The target is molybdopterin-guanine dinucleotide biosynthesis protein MobB, from Rhodospirillales.

Target sequence: MRLFGLSGADPAAVRGILLDLVAEFAGRGLAVATLHEAPAGFDPDTPGKDSHEHRKAGAREVRLISDHLEALAHENQPGEPSDPQRLARRLAPADLVLVEGFAAHTHPQIRVGEGEDGPGDAKLVARVRPDADRRALADLVWAKAQRMTP

Starting minibinder: SEPRAAVLLASPDGVLQVTVTGRDALAVLAAALAQVEDDDPDEDGIRFDLDADGRLVLVVTLDGRTRRLS

Predicted complex (target, then binder):
């Protein structure tokens, strides 16, 4: 499984490249998954009152399953790691995980558009324009993505 | 095995993972991620909803933009 990130000041430009890369890698026969940073205060609310009592006792998981769709909500314990590398393991099996956001984290990433570089710990592979060639960008992403062991 | 696509939304407080299977799995998730609904820009978050056919729908609001995953 490989991990690579996209970040930038214009969310629409980042998302546009993300979706084009998903299509490109899927066209290459890869199983692609995506990881997105959500703001603090996100509450994966679920139907049913009984789940509230169980959440107070620690980490919670609620799973909803239909014919072709599964949704899983997990409440983090205090201090639970939330780095892209650990989060991406939840998406296994996948050949590639594309990360949107998490700009301050250490996974290899491209920055889309103008602006200052992120925090000094970020592994910036390149800065690209929103209209960068998608095929060339996919080749760069695949070559520079972090390889993760099982 | 059947084609599969997955999306994970993560915050410090928790995660929501959606997996779609089937021939059109990727197209379903990509279309949901591409949609922007502009009804209420103030409430960031993720919630479950049901559509008119009773199918599970994921509604995601980030940075004042709302998206539906189905």
């Amino acid at each position: 499984m490989r991990l690579f990130g996209l970040s930038g000041a214009d969310p629409a430009a980042v998302r546009g490249i993300l979706l084009d890369l998903v299509a490109e890698f899927a066209g290459r026969g890869l199983a692609v998954a995506t990881l997105h940073e959500a703001p603090a205060g996100f509450d994966p609310d679920t139907p049913g009152k009984d789940s509230h009592e169980h959440r107070k006792a620690g980490a919670r998981e609620v799973r909803l399953i239909s014919d072709h769709l599964e949704a899983l909500a997990h409440e983090n314990q205090p201090g639970e790691p939330s780095d892209p590398q650990r989060l991406a393991r939840r998406l296994a099996p996948a050949d590639l995980v594309l990360v949107e956001g998490f700009a301050a984290h250490t996974h290899p990433q491209i920055r889309v558009g103008e602006g200052e570089d992120g925090p000094g710990d970020a592994k910036l592979v390149a800065r690209v324009r929103p209209d960068a060639d998608r095929r060339a960008l996919a080749d760069l992403v695949w070559a520079k993505a972090q390889r993760m062991t099982p | 095995s059947e084609p599969r696509a997955a999306v994970l939304l993560a915050s410090p407080d928790g995660v929501l993972q959606v997996t779609v299977t089937g021939r059109d799995a990727l197209a379903v998730l990509a279309a949901a991620l591409a949609q922007v609904e502009d009804d209420d820009p103030d409430e960031d978050g993720i919630r479950f909803d049901l559509d008119a056919d009773g199918r599970l729908v994921l509604v995601v609001t980030l940075d004042g933009r709302t998206r539906r995953l189905s």

All structures here, and all verdicts on whether a change strengthens, weakens or maintains binding, are computed rather than measured.

What happens with aspartate in place of the binder's Leu8? This first-strand leucine pairs its backbone with the target's Thr34 and His36 and rests against Leu35, Leu87, Arg90 and Leu91.

Result: The calculation strongly disfavors it and cannot place the mutant reliably. A charge is probably costly among so many leucines.

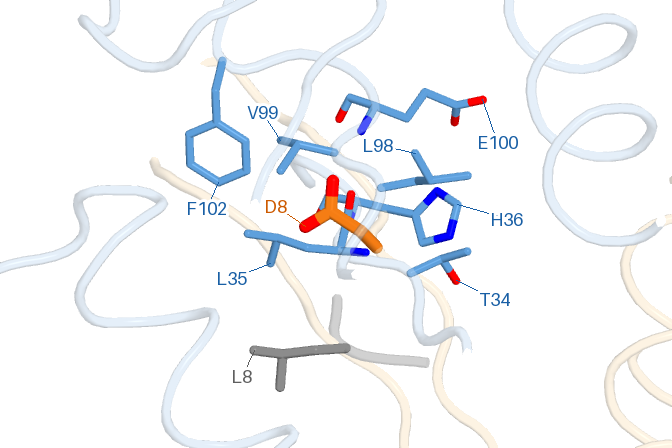
Aspartate (orange) in place of Leu8 (gray), overlaid on the earlier pose, with target residues including Thr34, Leu35 and His36 in blue. Dashes in these pictures mark polar contacts in a single prediction; the text counts only contacts that most of the models share.

What about aspartate in place of neighboring Leu9, which lies against the target's His36?

Result: Predicted binding is far worse, with no dependable docking arrangement. This stretch of strand seems to need nonpolar side chains.

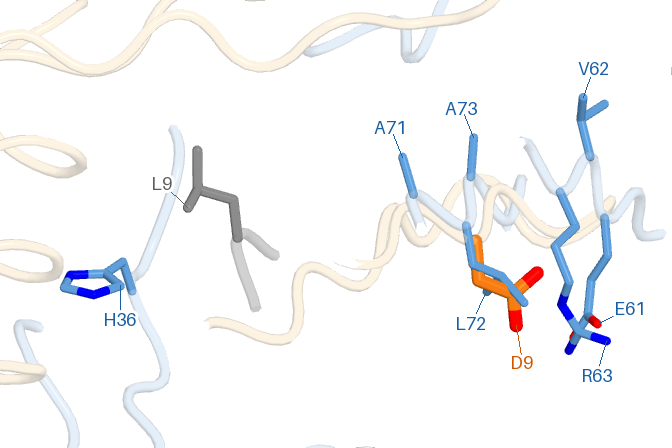
Aspartate replacing Leu9, overlaid on the earlier pose near target His36, Val62 and Ala73.

How do arginines fare in place of Ala6 and Leu50? Ala6 pairs its backbone with target Thr34, while Leu50, on the third strand, has no lasting target contact.

Result: The pair is predicted to be helpful, and this mutant becomes the current lead. Arg6 keeps the pairing and hydrogen-bonds to the backbone of target Leu91 and Ala92, while Arg50 bonds to that of Pro39. Either could explain the gain.

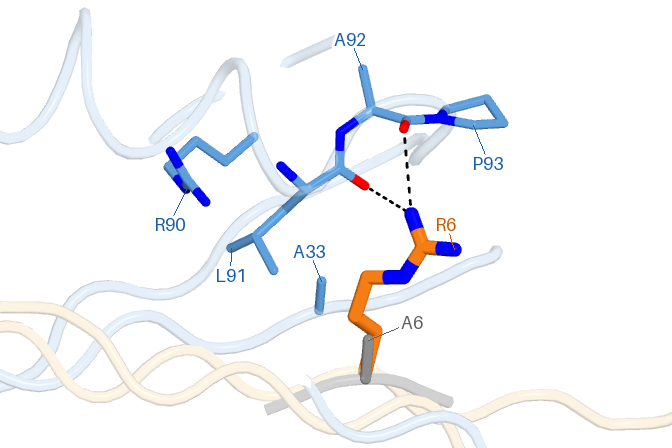
Arginine replacing Ala6, beside target Ala33, Leu91 and Ala92.

What if methionine stands in place of that Arg6, with glycine in place of Asp38, a loop residue without a stable target contact?

Result: These changes are expected to reduce affinity. Met6 touches target Ala33 and Leu91, but cannot make arginine's side-chain hydrogen bonds. That is a plausible cause, though the flexible glycine may contribute.

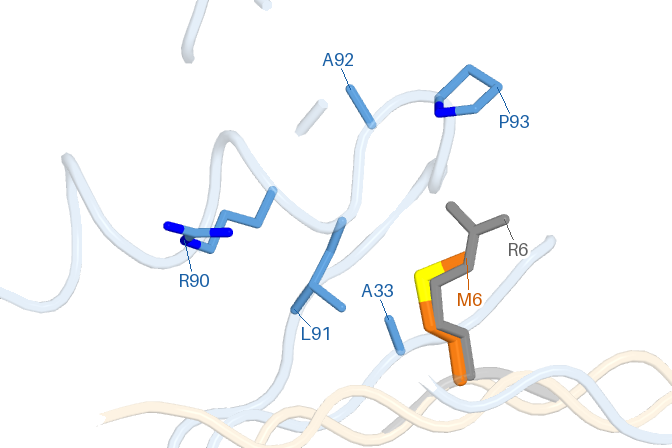
Methionine replacing Arg6, near target Leu91 and Ala92.

Does alanine in place of Val20 matter? This second-strand valine only grazes target His68 and Leu69.

Result: The mutant is predicted to bind better and becomes the current lead. Alanine's own contacts do not explain this, but the binder shifts, bringing its Arg6 against target Ala33 and its Leu9 against Phe42. The smaller side chain may permit a better fit.

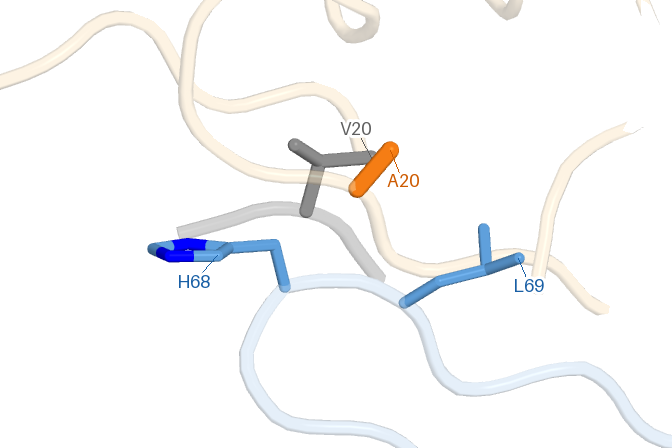
Alanine replacing Val20, next to target His68 and Leu69.

What about tyrosine in place of Gly14 and leucine in place of Gln17, both on the second strand? Gly14 merely brushes target His74, Glu75 and Asn76. Gln17 pairs with Leu72, hydrogen-bonds to Arg90's backbone and touches Leu91.

Result: The calculation favors the combination, which is now the current lead. Tyr14 nestles among target Phe42, Asp43, Pro44, His74 and Glu75, and hydrogen-bonds to Asp43. Leu17 retains only the backbone pairing. The ring probably fills vacant space, although this mutant cannot separate the changes.

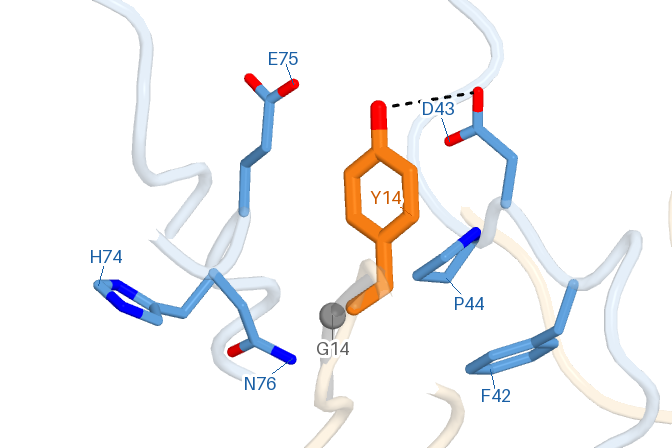
Tyrosine replacing Gly14, among target Phe42, Asp43, Pro44 and His74.

How does lysine do in place of that Tyr14, together with glycine in place of Ala32, a helix residue touching target His36?

Result: A large loss of affinity is expected. The binder moves, Lys14 holds only target Phe42 and Pro44, and Gly32 leaves His36. Both the missing ring and a loosened helix could be responsible.

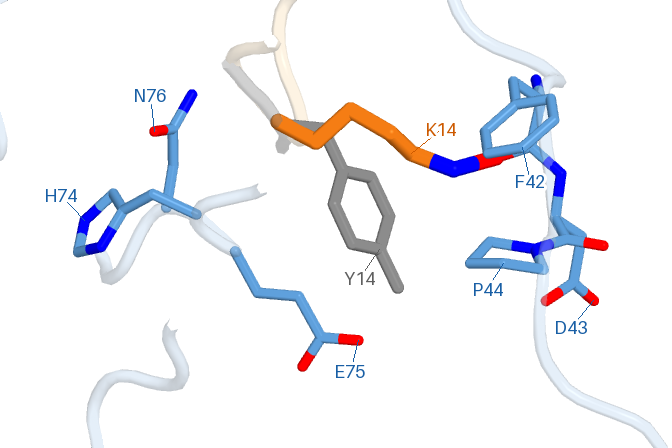
Lysine replacing Tyr14, near target Phe42, Asp43 and Pro44.

What follows from alanine in place of Leu33 and tyrosine in place of the binder's Leu69? Leu33, on the helix, contacts target Arg15, Leu18, Leu19, His36 and Glu100. The fifth-strand leucine skims the target's Leu64 and Leu69.

Result: The pair is predicted to be harmless, without improving on the current lead. Ala33 keeps only target Arg15, while the tyrosine settles against target Leu69. Either the lost contacts matter little or the new ones compensate.

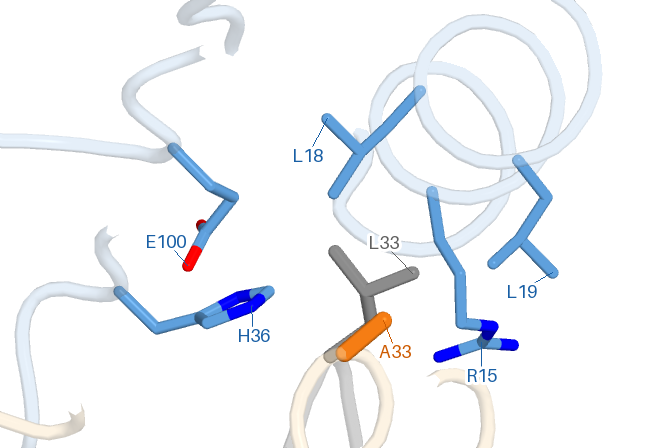
Alanine replacing Leu33, facing target Arg15, Leu19 and His36.

What does phenylalanine do in place of Val15, which pairs with and leans on target His74?

Result: Predicted binding is essentially unchanged, so the current lead stays. The ring also reaches target Arg90, suggesting spare room that earns little when filled.

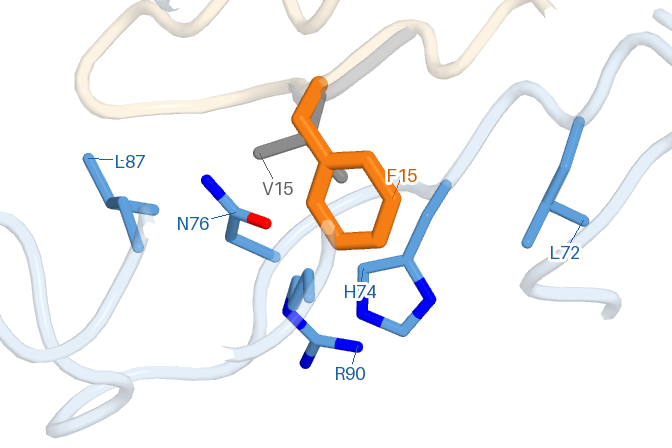
Phenylalanine replacing Val15, near target His74 and Arg90.

And glutamate in place of Ala30, a helix residue with no persistent target contact?

Result: The calculation heavily disfavors it. Glu30 makes no lasting contact either, so there is no direct explanation. Binder Val15 and Leu16 lose some packing, perhaps because the larger, charged residue disturbs the binder's fold.

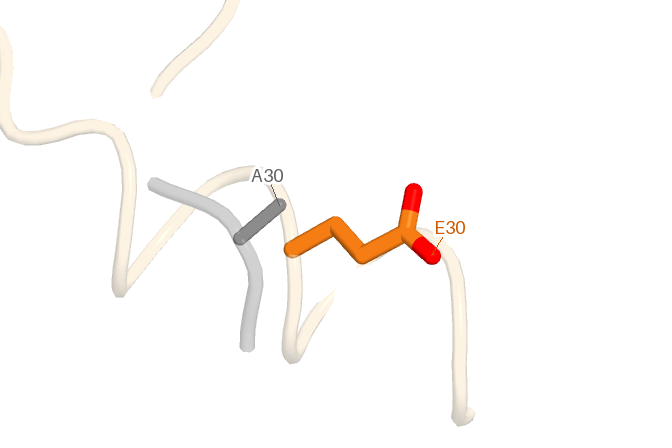
Glutamate replacing Ala30, with no target residue close enough to show.

What about phenylalanine in place of Arg6 and leucine in place of Arg50? In the current lead, Arg6 touches target Ala33 and Leu91 and bonds to the backbone of Arg90, Leu91 and Ala92. Arg50 no longer has a regular partner.

Result: This mutant is predicted to bind far worse. Phe6 lies against target Ala33, Leu91 and Ala94, but, like methionine, gives up the side-chain hydrogen bonds. That points to Arg6 as valuable, though it is never changed alone.

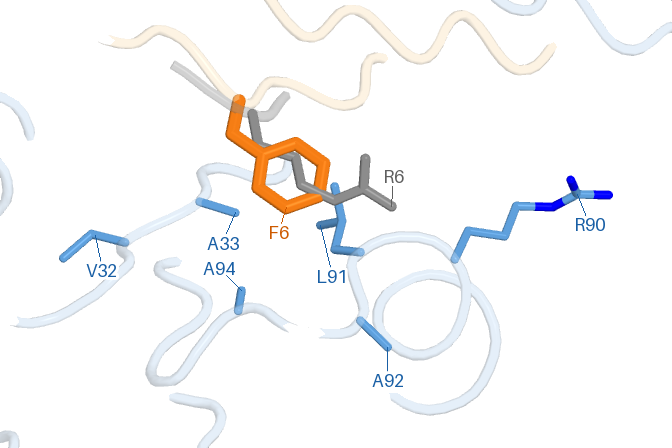
Phenylalanine replacing Arg6, near target Ala33, Leu91 and Ala94.

Does serine in place of Asp38 make a difference? The aspartate now touches target Phe42 and Asp43, bonding to the latter's backbone despite their like charges.

Result: The calculation is indifferent, and the change is not kept. Ser38 loses these contacts, and relief from repulsion may offset the lost bond.

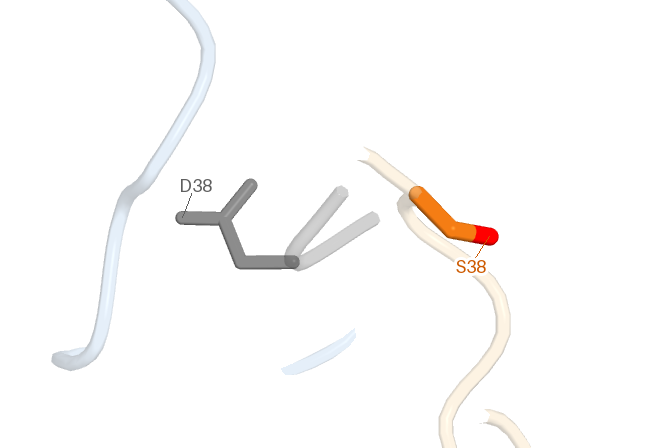
Serine replacing Asp38, with the old binder overlaid on the new pose and no target residue within range.

What comes of phenylalanine in place of Val36, a loop residue just within reach of target Pro39?

Result: It is predicted to be very harmful. The ring meets target Pro39 and Phe42, but binder Leu9 loses Phe42, and Arg6 and Val15 also lose contacts. The added bulk may displace more useful interactions.

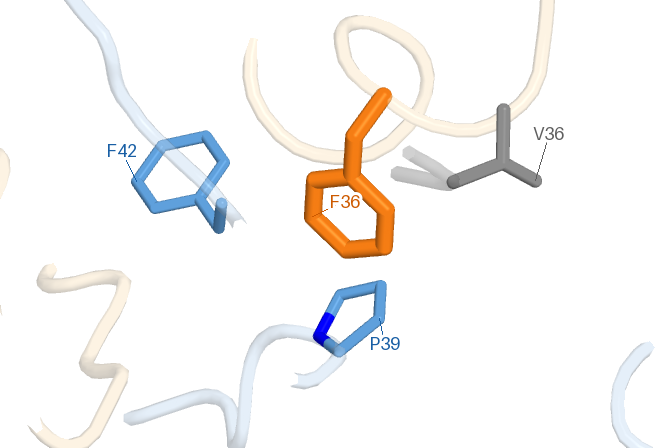
Phenylalanine replacing Val36, beside target Pro39 and Phe42.

How does isoleucine compare in place of Leu16, which sits against target Phe42, Pro44 and Ala73 from the second strand?

Result: The swap is expected to reduce affinity sharply. Ile16 misses target Ala73, and binder Arg6 and Leu9 shed contacts too. Branching nearer the backbone apparently fits this site poorly.

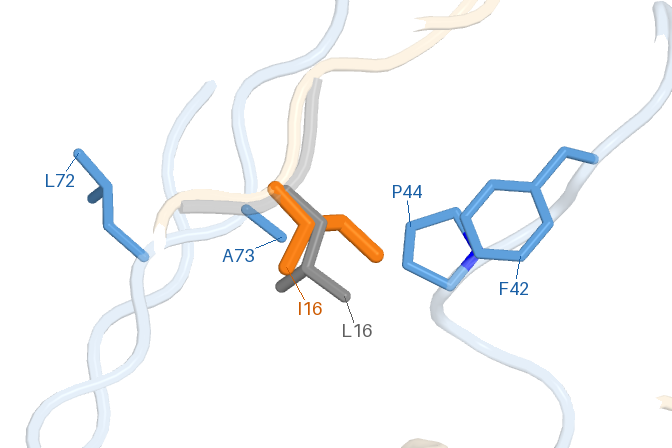
Isoleucine replacing Leu16, near target Phe42, Pro44 and Ala73.

What about isoleucine in place of Arg4, a first-strand residue that by now has no consistent hold on the target?

Result: Predicted to be harmless but no improvement, it is left out. Ile4 finds no partner either, so this position probably contributes little.

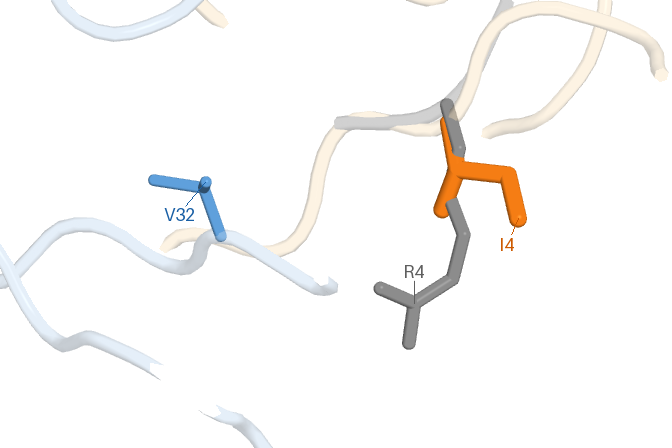
Isoleucine replacing Arg4, near target Val32.

What happens with glutamine in place of Tyr14, whose ring lies between the target's Phe42 loop and His74?

Result: The mutant is predicted to bind worse. Gln14 still touches target Phe42, Pro44 and Glu75, but loses Asp43 and His74. This lone change shows that tyrosine itself counts in the calculation, probably through its broad ring.

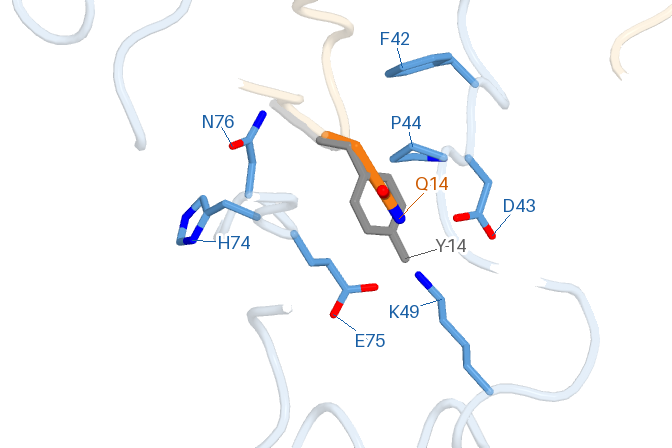
Glutamine replacing Tyr14, among target Phe42, Asp43, Pro44 and His74.

What if phenylalanine goes in place of Leu33, by the target's Arg15 helix, and methionine in place of Leu56, a fourth-strand residue touching target Val62?

Result: Affinity is expected to hold level, and the current lead stands. Phe33 keeps leucine's partners and Met56 adds target Leu64. Binder Tyr14 loses its bond to Asp43, hinting that this bond is dispensable.

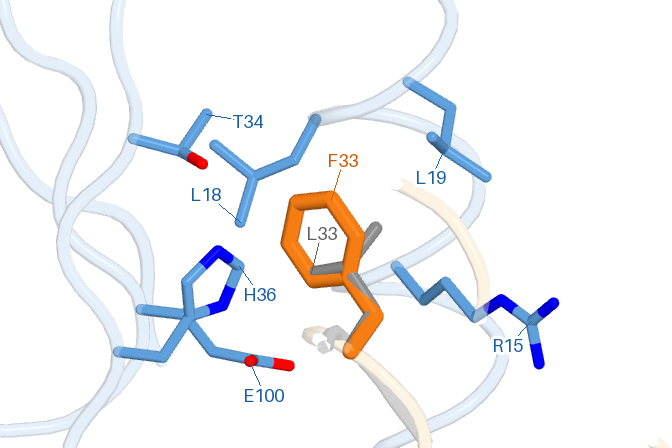
Phenylalanine replacing Leu33, near target Arg15, Leu18, Leu19 and His36.

How does tyrosine fare in place of Val15, the strand partner of target His74?

Result: It is neither favored nor disfavored by the calculation, and valine stays. Tyr15 touches and hydrogen-bonds to target Arg90, but as with phenylalanine, the extra reach seems to add little.

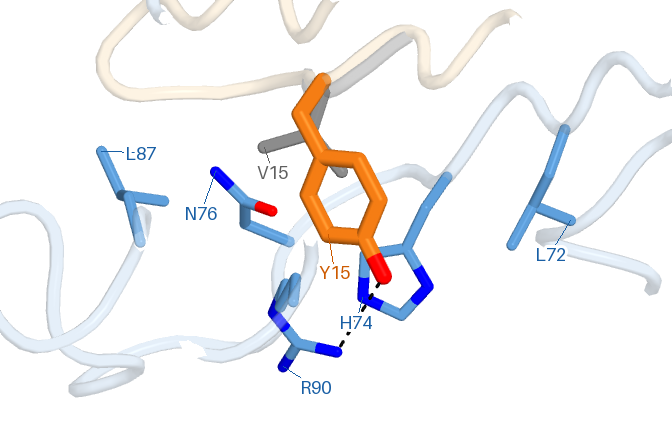
Tyrosine replacing Val15, beside target His74 and Arg90.

What about aspartate in place of Glu2 and histidine in place of Phe48? Glu2, in a loop, grazes target His68. Phe48, on the third strand, bonds through its backbone to Pro44 and covers Val62, Leu64, Ala71 and Ala73.

Result: Predicted binding is much worse. The binder shifts, Asp2 has no stable contact, and His48 trades the nonpolar patch for target Phe42 and Pro44. The more polar ring is the likelier culprit, though it is not tested alone.

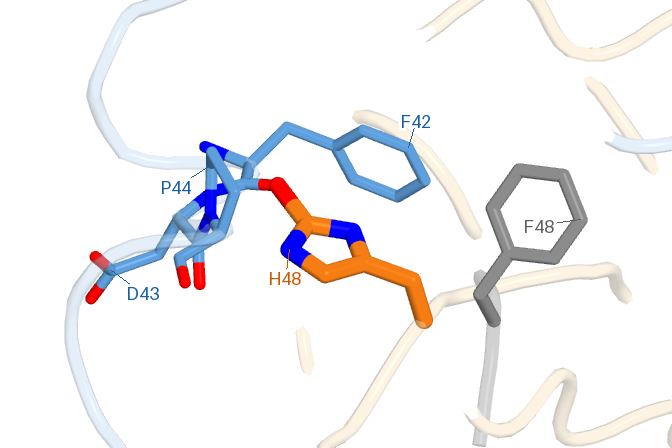
Histidine replacing Phe48, with the old binder overlaid on the new pose near target Phe42, Asp43 and Pro44.

The best design overall carries Arg6, Tyr14, Leu17, Ala20 and Arg50. It is predicted to bind far better than the starting minibinder, with a confidently modelled interface.

Final sequence: SEPRARVLLASPDYVLLVTATGRDALAVLAAALAQVEDDDPDEDGIRFDRDADGRLVLVVTLDGRTRRLS

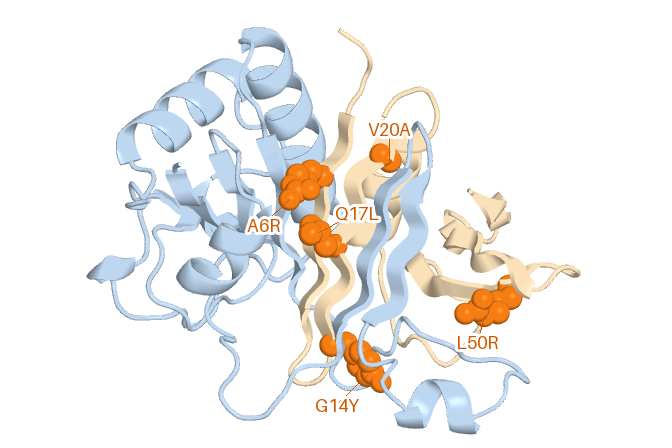
The final complex, with the target pale blue, the binder pale orange and side chains that differ from the start as orange spheres.

The predictions favor a binder that pairs backbones with the target along two strands, the first with target Thr34 to Ala38 and the second with His68 to Asn76. On that frame they favor leucine at binder positions 8 and 9, leucine rather than isoleucine at 16, and tyrosine at 14 beside the target's Phe42 loop. Small alanine is preferred to valine at 20. Paired changes also point to arginine at 6, bonding to the target backbone around Leu91, and phenylalanine at 48, covering the patch around target Val62.

Binder positions 4, 15, 33 and 38 appear more tolerant, and extra contacts at 15 bring no predicted gain. The calculations advise against aspartate at 8 or 9, glutamate at 30, a bulky ring at 36, and giving up the ring at 14.